# Changing a nanobody against a Mycoplasma lipoprotein

The target is a Mycoplasma lipoprotein, or possibly one domain of it: MEFLRYGLVLASCAVGGGGGLYYSSRPTTMRTYMINNGKTPLRSGDPSWRYSSVIKNNKDKMTESGMAGILGGNSFDSPTDSQIENLRNYCTKYLRKHPRHVGAPVRSNLETFCTY

The starting binder is a nanobody, numbered sequentially along its chain, as is the target: EVQLVESGGGLVQPGGSLRLSCAASGRTSSLYAMAWFRQAPGQEREFVAGIYLSDGSTLYADSVRGRFTNSRDNSKNTLYLQMNSLRAEDTAVYYCAASADKYYDFLDWDYDELYWGQGTLVTVSS

Backbone model:
Amino acid sequence: MEFLRYGLVLASCAVGGGGGLYYSSRPTTMRTYMINNGKTPLRSGDPSWRYSSVIKNNKDKMTESGMAGILGGNSFDSPTDSQIENLRNYCTKYLRKHPRHVGAPVRSNLETFCTY
Amino acid sequence: EVQLVESGGGLVQPGGSLRLSCAASGRTSSLYAMAWFRQAPGQEREFVAGIYLSDGSTLYADSVRGRFTNSRDNSKNTLYLQMNSLRAEDTAVYYCAASADKYYDFLDWDYDELYWGQGTLVTVSS
Repeated sequence: MEFLRYGLVLASCAVGGGGGLYYSSRPTTMRTYMINNGKTPLRSGDPSWRYSSVIKNNKDKMTESGMAGILGGNSFDSPTDSQIENLRNYCTKYLRKHPRHVGAPVRSNLETFCTY
Repeated sequence: EVQLVESGGGLVQPGGSLRLSCAASGRTSSLYAMAWFRQAPGQEREFVAGIYLSDGSTLYADSVRGRFTNSRDNSKNTLYLQMNSLRAEDTAVYYCAASADKYYDFLDWDYDELYWGQGTLVTVSS
């Protein structure tokens, strides 16, 4: 359970009622948060072709999102091994963060560049 | 291990210009990104402009886009912020920040990962 779970010592462990379900299902990572919202986040172990596909499909968004600087290079039509590794590490880093520590702009980057 | 020293702040009238400098020293070869943040009295620190050191690509907050320009010198040890068309709402302490994390997203404000300077005051007043 997320930080609220710690601060919600007042909200005890899950119970058999609907309130317990809400409390028990609260995401503690951006990965779980995005899954709960119908997205399919990339996994760190996913094959390179899956990362390559995400890069190619979103090449038009690279500059304004700041992702071009993180991935490196000037073209995303044929992603390099370095670009794929950089995206894999970026997604791994931010998908494990607690949602309350991830503002809307980073959430948008995760939804665009770290889902398939 | 990395020290950041800002300079160039001062008093300027609305519509004026200032150029801030941030000199980096220490283990600067470990840095992947540098940025400017600012904090007005009673406000939270906010992102202003950032640059990725590998390729020089930049990102700007919407409030400064078109008026502020990030740049760095060829030595890659000094970050500049050219501030044009200054407004009263630009009054703040401006902080230089740097990241040793290759994958740092400028839109992520987990400040525990950043090196920080001590700040330089910019006052825009008529």

All structures and effects described here come from computation, not from experiment.

## Proline in place of Lys102

With proline in place of the binder's Lys102, in CDR3, predicted affinity falls sharply relative to the starting design, our first incumbent. The lysine hydrogen-bonds to the target's Asn86, whereas the variant yields no reliable model of the complex. Proline removes that donor and restricts the backbone, so it may distort the loop.

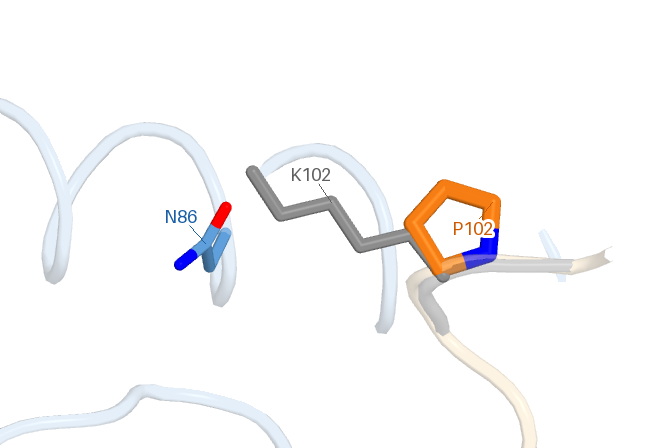
Proline in place of Lys102, overlaid on the incumbent's pose near Asn86, with the old side chain gray, the new one orange and target residues blue. Each close-up shows one of several predicted models, with close polar atoms joined by dashes; a bond that most other predictions lack is treated as absent in the text.

## Isoleucine in place of Asp105, lysine in place of Leu107

The prediction for isoleucine in place of Asp105 with lysine in place of Leu107 is a steep decline from the incumbent. In CDR3, Asp105 hydrogen-bonds to the target's Tyr90 and Asn109, lies against Tyr90, Tyr94 and Val106, and bonds through its backbone to Tyr94. Leu107 rests on the target's Pro105. The variant cannot be placed with confidence. Isoleucine has no polar group to offer, and lysine brings charge to a nonpolar contact, so either could be responsible.

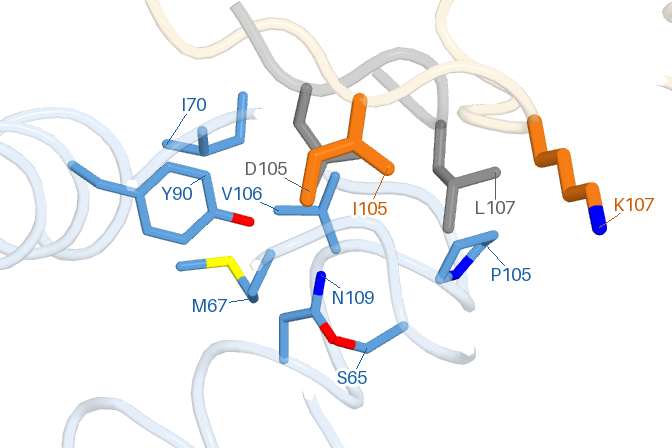
Isoleucine in place of Asp105 and lysine in place of Leu107, with the target's Tyr90, Pro105, Val106 and Asn109.

## Histidine in place of Asp101, arginine in place of Asp105

Grafting histidine in place of Asp101 and arginine in place of Asp105 onto the incumbent greatly loosens its predicted grip. Asp101 in CDR3 forms a salt bridge with the target's Lys93, and again no dependable binding arrangement emerges. Removing both acids and adding a positive charge plausibly suits this lysine-bearing surface poorly.

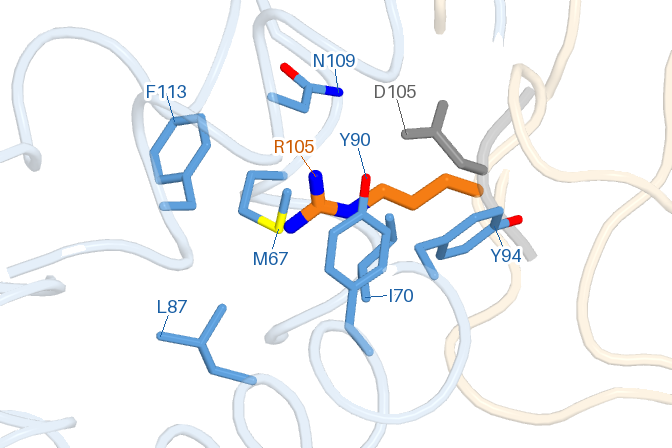
Arginine in place of Asp105, overlaid on the incumbent's pose among the target's Ile70, Tyr90, Tyr94 and Asn109.

## Asparagine in place of Asp55, methionine in place of Leu59

With asparagine in place of Asp55 and methionine in place of Leu59, predicted affinity rises sharply, and this design becomes the incumbent. Both old CDR2 residues only graze the target, Asp55 at Ala68 and Gly69, and Leu59 at Glu64. Now Asn55 hydrogen-bonds to the backbone of the target's Gly69, and Met59 settles against Gly66.

An amide can donate a hydrogen bond where a carboxylate cannot, and flexible methionine can follow a shallow surface, but the credit cannot be divided. The binder's Lys102 loses its bond to Asn86, suggesting that this contact is dispensable.

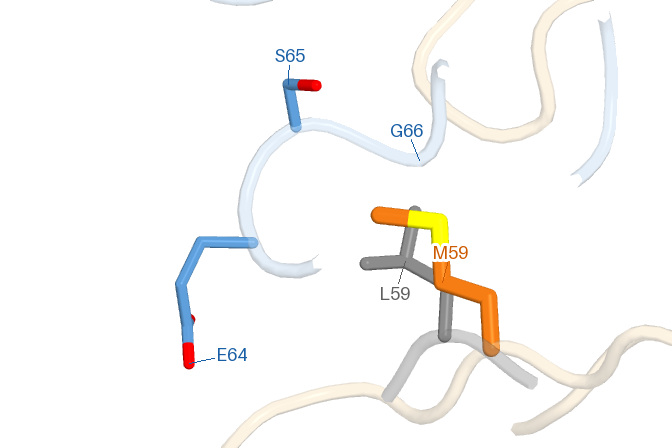
Methionine in place of Leu59, beside the target's Glu64, Ser65 and Gly66.

## Isoleucine in place of Leu107, serine in place of Asp108

Isoleucine in place of Leu107 with serine in place of Asp108 brings a large predicted decline. Ile107 keeps the contact with the target's Pro105 and adds Val106. Ser108 still touches the target's Tyr94 but lacks the aspartate's hydrogen bond to it and its salt bridge with Lys97. Those polar losses are the likelier cause, although neither change is tested alone.

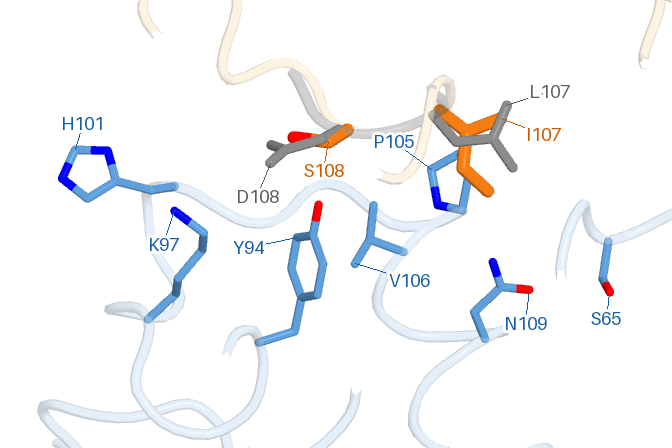
Isoleucine in place of Leu107 and serine in place of Asp108, with the target's Tyr94, Lys97, Pro105 and Val106.

## Histidine in place of Asn55, lysine in place of Leu107

Putting histidine in place of Asn55 and lysine in place of Leu107 leaves the modelled grip much weaker. The incumbent uses these positions to reach the target's Gly69 backbone and Pro105, while the variant has no trustworthy pose. Lys107 has now appeared in two such designs, which casts suspicion on it without clearing the histidine.

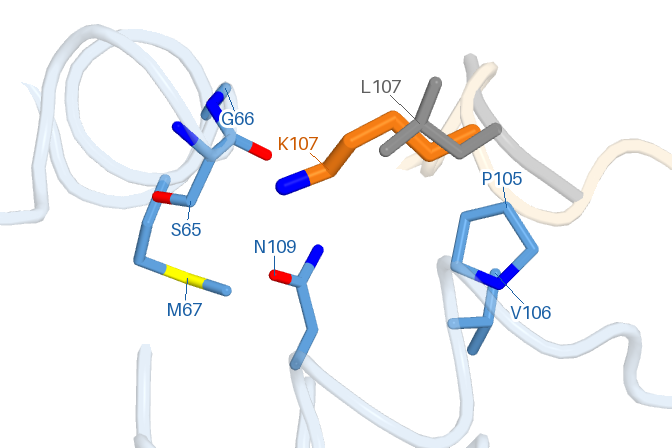
Lysine in place of Leu107, overlaid on the incumbent's pose near the target's Ser65, Pro105 and Val106.

## Tyrosine in place of Lys102, glycine in place of Tyr104

For the design with tyrosine in place of Lys102 and glycine in place of Tyr104, expected affinity drops far below the incumbent's. Lys102 only brushes the target's Asn86, and Tyr104 skims Ile70, Lys93 and Tyr94, yet the new complex cannot be modelled reliably. Such light contacts do not explain the loss; these residues may help shape CDR3.

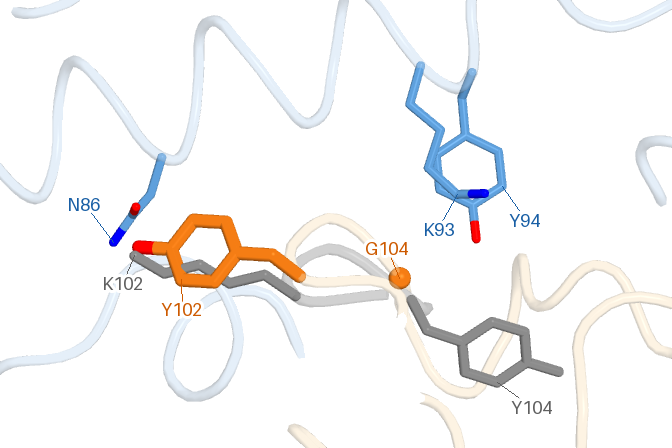
Tyrosine in place of Lys102 and glycine in place of Tyr104, overlaid on the incumbent's pose by the target's Asn86, Lys93 and Tyr94.

## Leucine in place of Ser57, phenylalanine in place of Tyr111

The computed verdict on leucine in place of Ser57 with phenylalanine in place of Tyr111 is a decline. Ser57 in CDR2 hardly reaches the target's Gly69, whereas leucine covers Thr63, Gly66, Ala68 and Gly69. Position 111 in CDR3 makes no lasting contact either way, and the binder's Asn55 shifts its bond from Gly69 to Ala68. The contacts give no clear reason for the result, but they show that more packing need not mean a better design.

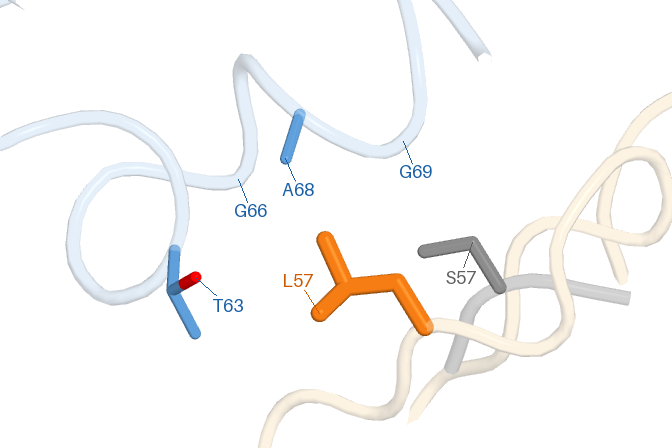
Leucine in place of Ser57, with the target's Thr63, Gly66, Ala68 and Gly69.

## Methionine in place of Tyr104

Introducing methionine in place of Tyr104 loosens the predicted grip. Of the tyrosine's faint contacts with the target's Ile70, Lys93 and Tyr94, only that with Ile70 remains. Nearby, the binder's Asp101 stops packing against Lys93, and Tyr103 against Tyr90. The ring may therefore brace its CDR3 neighbours, which also fits the glycine design.

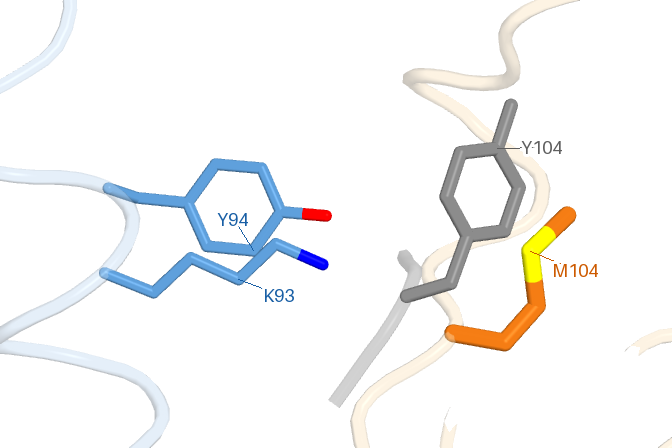
Methionine in place of Tyr104, near the target's Lys93 and Tyr94.

## Isoleucine in place of Thr58, lysine in place of Trp109

With isoleucine in place of Thr58 and lysine in place of Trp109, predicted affinity rises, and both changes are carried forward. Trp109 in CDR3 lies against the target's Gly103, while the lysine has no persistent contact in this model. Neither residue at position 58 in CDR2 engages the target steadily. The contacts do not account for the gain.

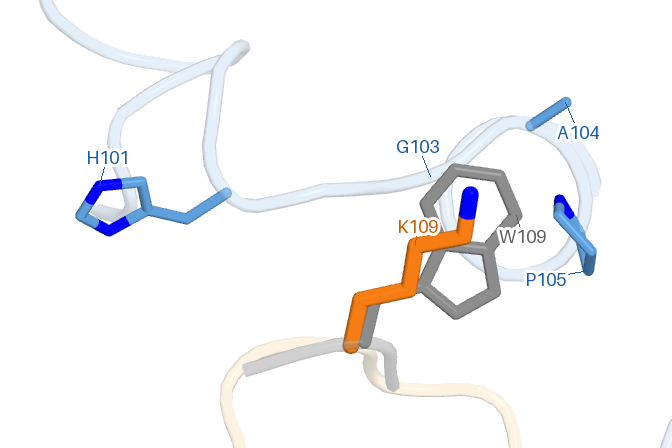
Lysine in place of Trp109, by the target's His101, Gly103 and Pro105.

## Glycine in place of Leu107

Glycine in place of Leu107 is a predicted improvement and gives a new incumbent. The leucine's contact with the target's Pro105 gives way to a hydrogen bond between the backbones of Gly107 and the target's Gly103. Small, flexible glycine probably lets the loops approach more comfortably. CDR2 adjusts too: Ser54 takes over from Asn55 in bonding to the target's Gly69, Tyr52 reaches Gly66, and Met59 meets Ser65.

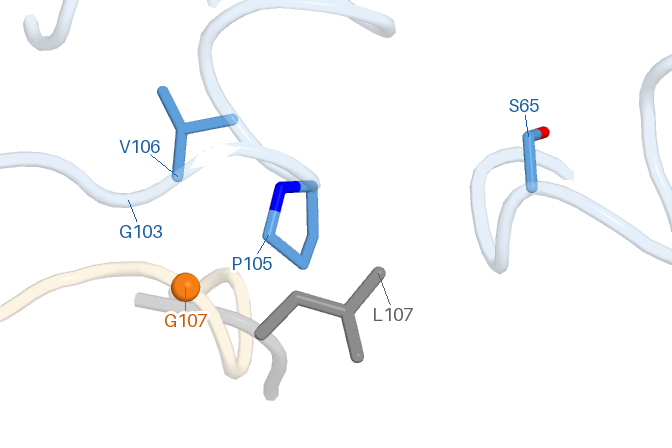
Glycine in place of Leu107, with the target's Gly103, Pro105 and Val106.

## Serine in place of Gly107

Grafting serine in place of Gly107 onto the incumbent greatly weakens its computed hold. Serine touches the target's Pro105, but the backbone bond to Gly103 disappears. The binder's Lys109 and Asp110 also lose, respectively, the packing against Val102 and the hydrogen bond to His101 that they have in the incumbent. Even a small side chain can apparently unsettle the fit between these loops.

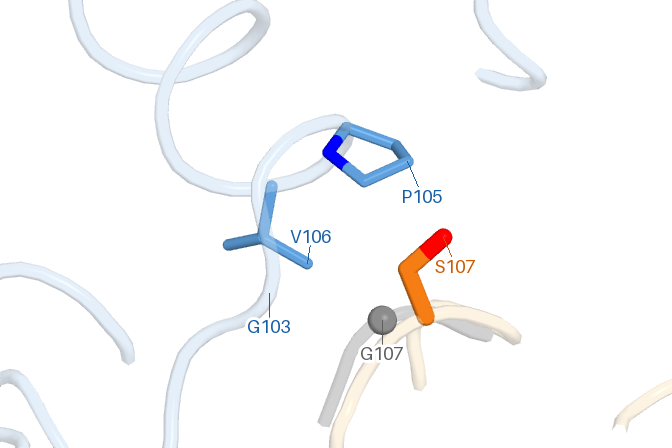
Serine in place of Gly107, beside the target's Gly103, Pro105 and Val106.

## Aspartate in place of Glu113

For the design with aspartate in place of Glu113, predicted affinity stays about level, and the incumbent stands. The CDR3 glutamate forms salt bridges with the target's Lys93 and Lys97, whereas the shorter aspartate only just reaches Lys97. These bridges seem to add little, perhaps because the charge is preserved and other binder acids serve the same lysines.

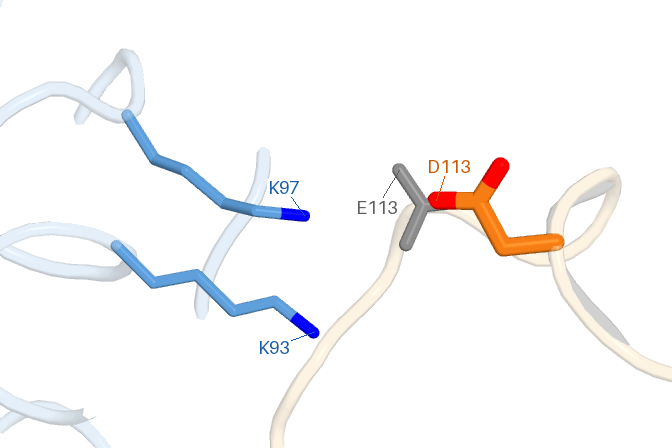
Aspartate in place of Glu113, with the target's Lys93 and Lys97.

## Tyrosine in place of Asp105

The prediction for tyrosine in place of Asp105 is a steep decline. The ring adds contacts with the target's Ser65, Gly66 and Pro105 and keeps the bonds to Asn109 and Tyr94, but the hydrogen bond to Tyr90 is gone. Elsewhere, the binder's Tyr52 leaves Gly66 and Gly69, and Asp108 loses its salt bridge with Lys93. This single change suggests that the site prefers a compact hydrogen-bond acceptor to a bulky ring.

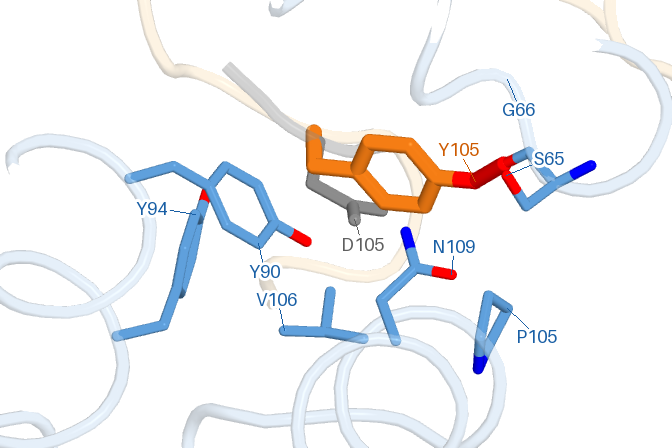
Tyrosine in place of Asp105, among the target's Ser65, Tyr90, Tyr94 and Asn109.

## Threonine in place of Ser54, threonine in place of Asp110

Putting threonine in place of both Ser54 and Asp110 leaves the predicted grip essentially unchanged, and neither change is kept. Thr54 preserves the bond to the target's Gly69 backbone, as its hydroxyl allows. Thr110 trades the salt bridge with the target's Lys97 for a hydrogen bond and gives up His101. A neutral polar group may suffice there, unless the two changes offset each other.

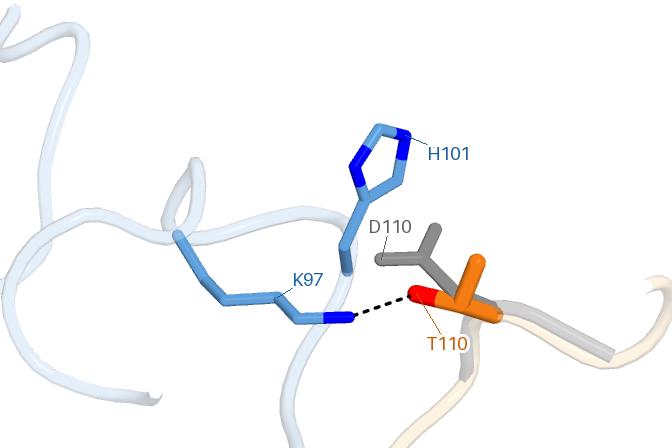
Threonine in place of Asp110, near the target's Lys97 and His101.

## Methionine in place of Tyr103, leucine in place of Asp105

With methionine in place of Tyr103 and leucine in place of Asp105, expected affinity falls sharply. Met103 still lies against the target's Asn89 and Tyr90 but loses the tyrosine's hydrogen bond to Asn89 and its contact with Asn86. Leu105 packs widely, including against Ile70, yet cannot hydrogen-bond to Tyr90 or Asn109. Nonpolar contact seems a poor substitute for these bonds, though the two effects cannot be separated.

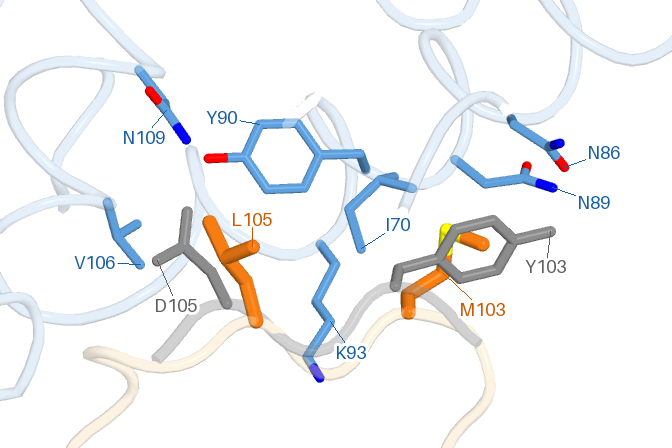
Methionine in place of Tyr103 and leucine in place of Asp105, with the target's Asn86, Asn89, Tyr90 and Asn109.

## Aspartate in place of Gly107, glutamate in place of Asp110

Aspartate in place of Gly107 with glutamate in place of Asp110 marks a predicted decline. Asp107 retains the backbone bond to the target's Gly103 and touches Pro105, so a side chain does not always break that bond. Glu110 keeps the salt bridge with the target's Lys97 but no longer hydrogen-bonds to His101. A carboxylate beside nonpolar Pro105 may be costly, though the glutamate could share the blame.

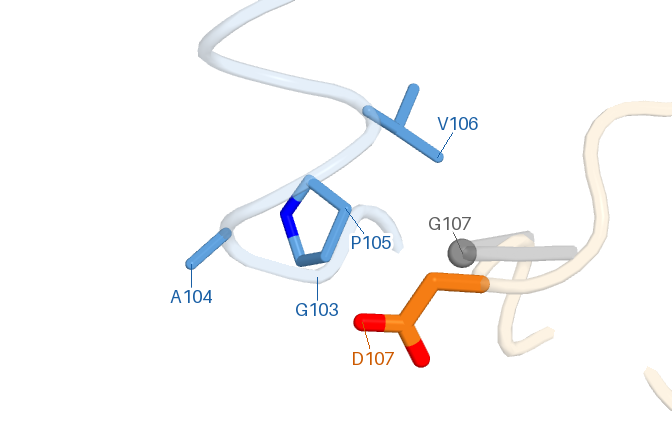
Aspartate in place of Gly107, beside the target's Gly103, Pro105 and Val106.

## What the predictions favor

The best design carries Asn55, Ile58, Met59, Gly107 and Lys109. It has a confidently modelled interface and is predicted to bind far better than the start.

Its sequence is: EVQLVESGGGLVQPGGSLRLSCAASGRTSSLYAMAWFRQAPGQEREFVAGIYLSNGSIMYADSVRGRFTNSRDNSKNTLYLQMNSLRAEDTAVYYCAASADKYYDFGDKDYDELYWGQGTLVTVSS

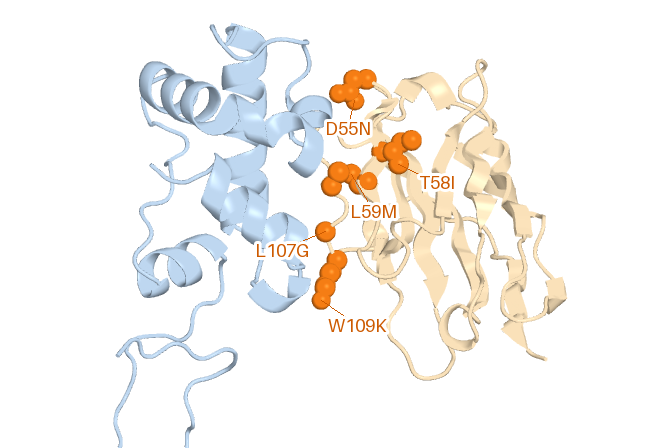
The final complex, with the target pale blue, the binder pale orange and side chains that differ from the start as orange spheres.

The predictions favor a CDR3 that meets the target's helical face with polar groups. Asp105 offers a compact acceptor to the target's Tyr90 and Asn109, and every design replacing it fares much worse. Tyr103 supplies a ring and a hydrogen bond at Asn89, with Tyr104 apparently supporting the loop. Acids at binder positions 101 and 108 complement the target's Lys93 and Lys97, while positions 110 and 113 look more forgiving.

Against the target's loop from His101 to Gly103, the models favor backbone pairing, made by the binder's Gly107 and Lys109. In CDR2, Tyr52 and Met59 cover the stretch from the target's Ser65 to Ile70, and a small hydroxyl side chain at position 54 bonds to Gly69. Asn55 and Ile58 arrive in paired changes, so their own worth is unresolved.

The predictions argue against proline at binder position 102, giving up the ring at 104, bulky or nonpolar residues at 105, and replacing glycine at 107. Extra packing is a poor trade when it costs well-placed hydrogen bonds.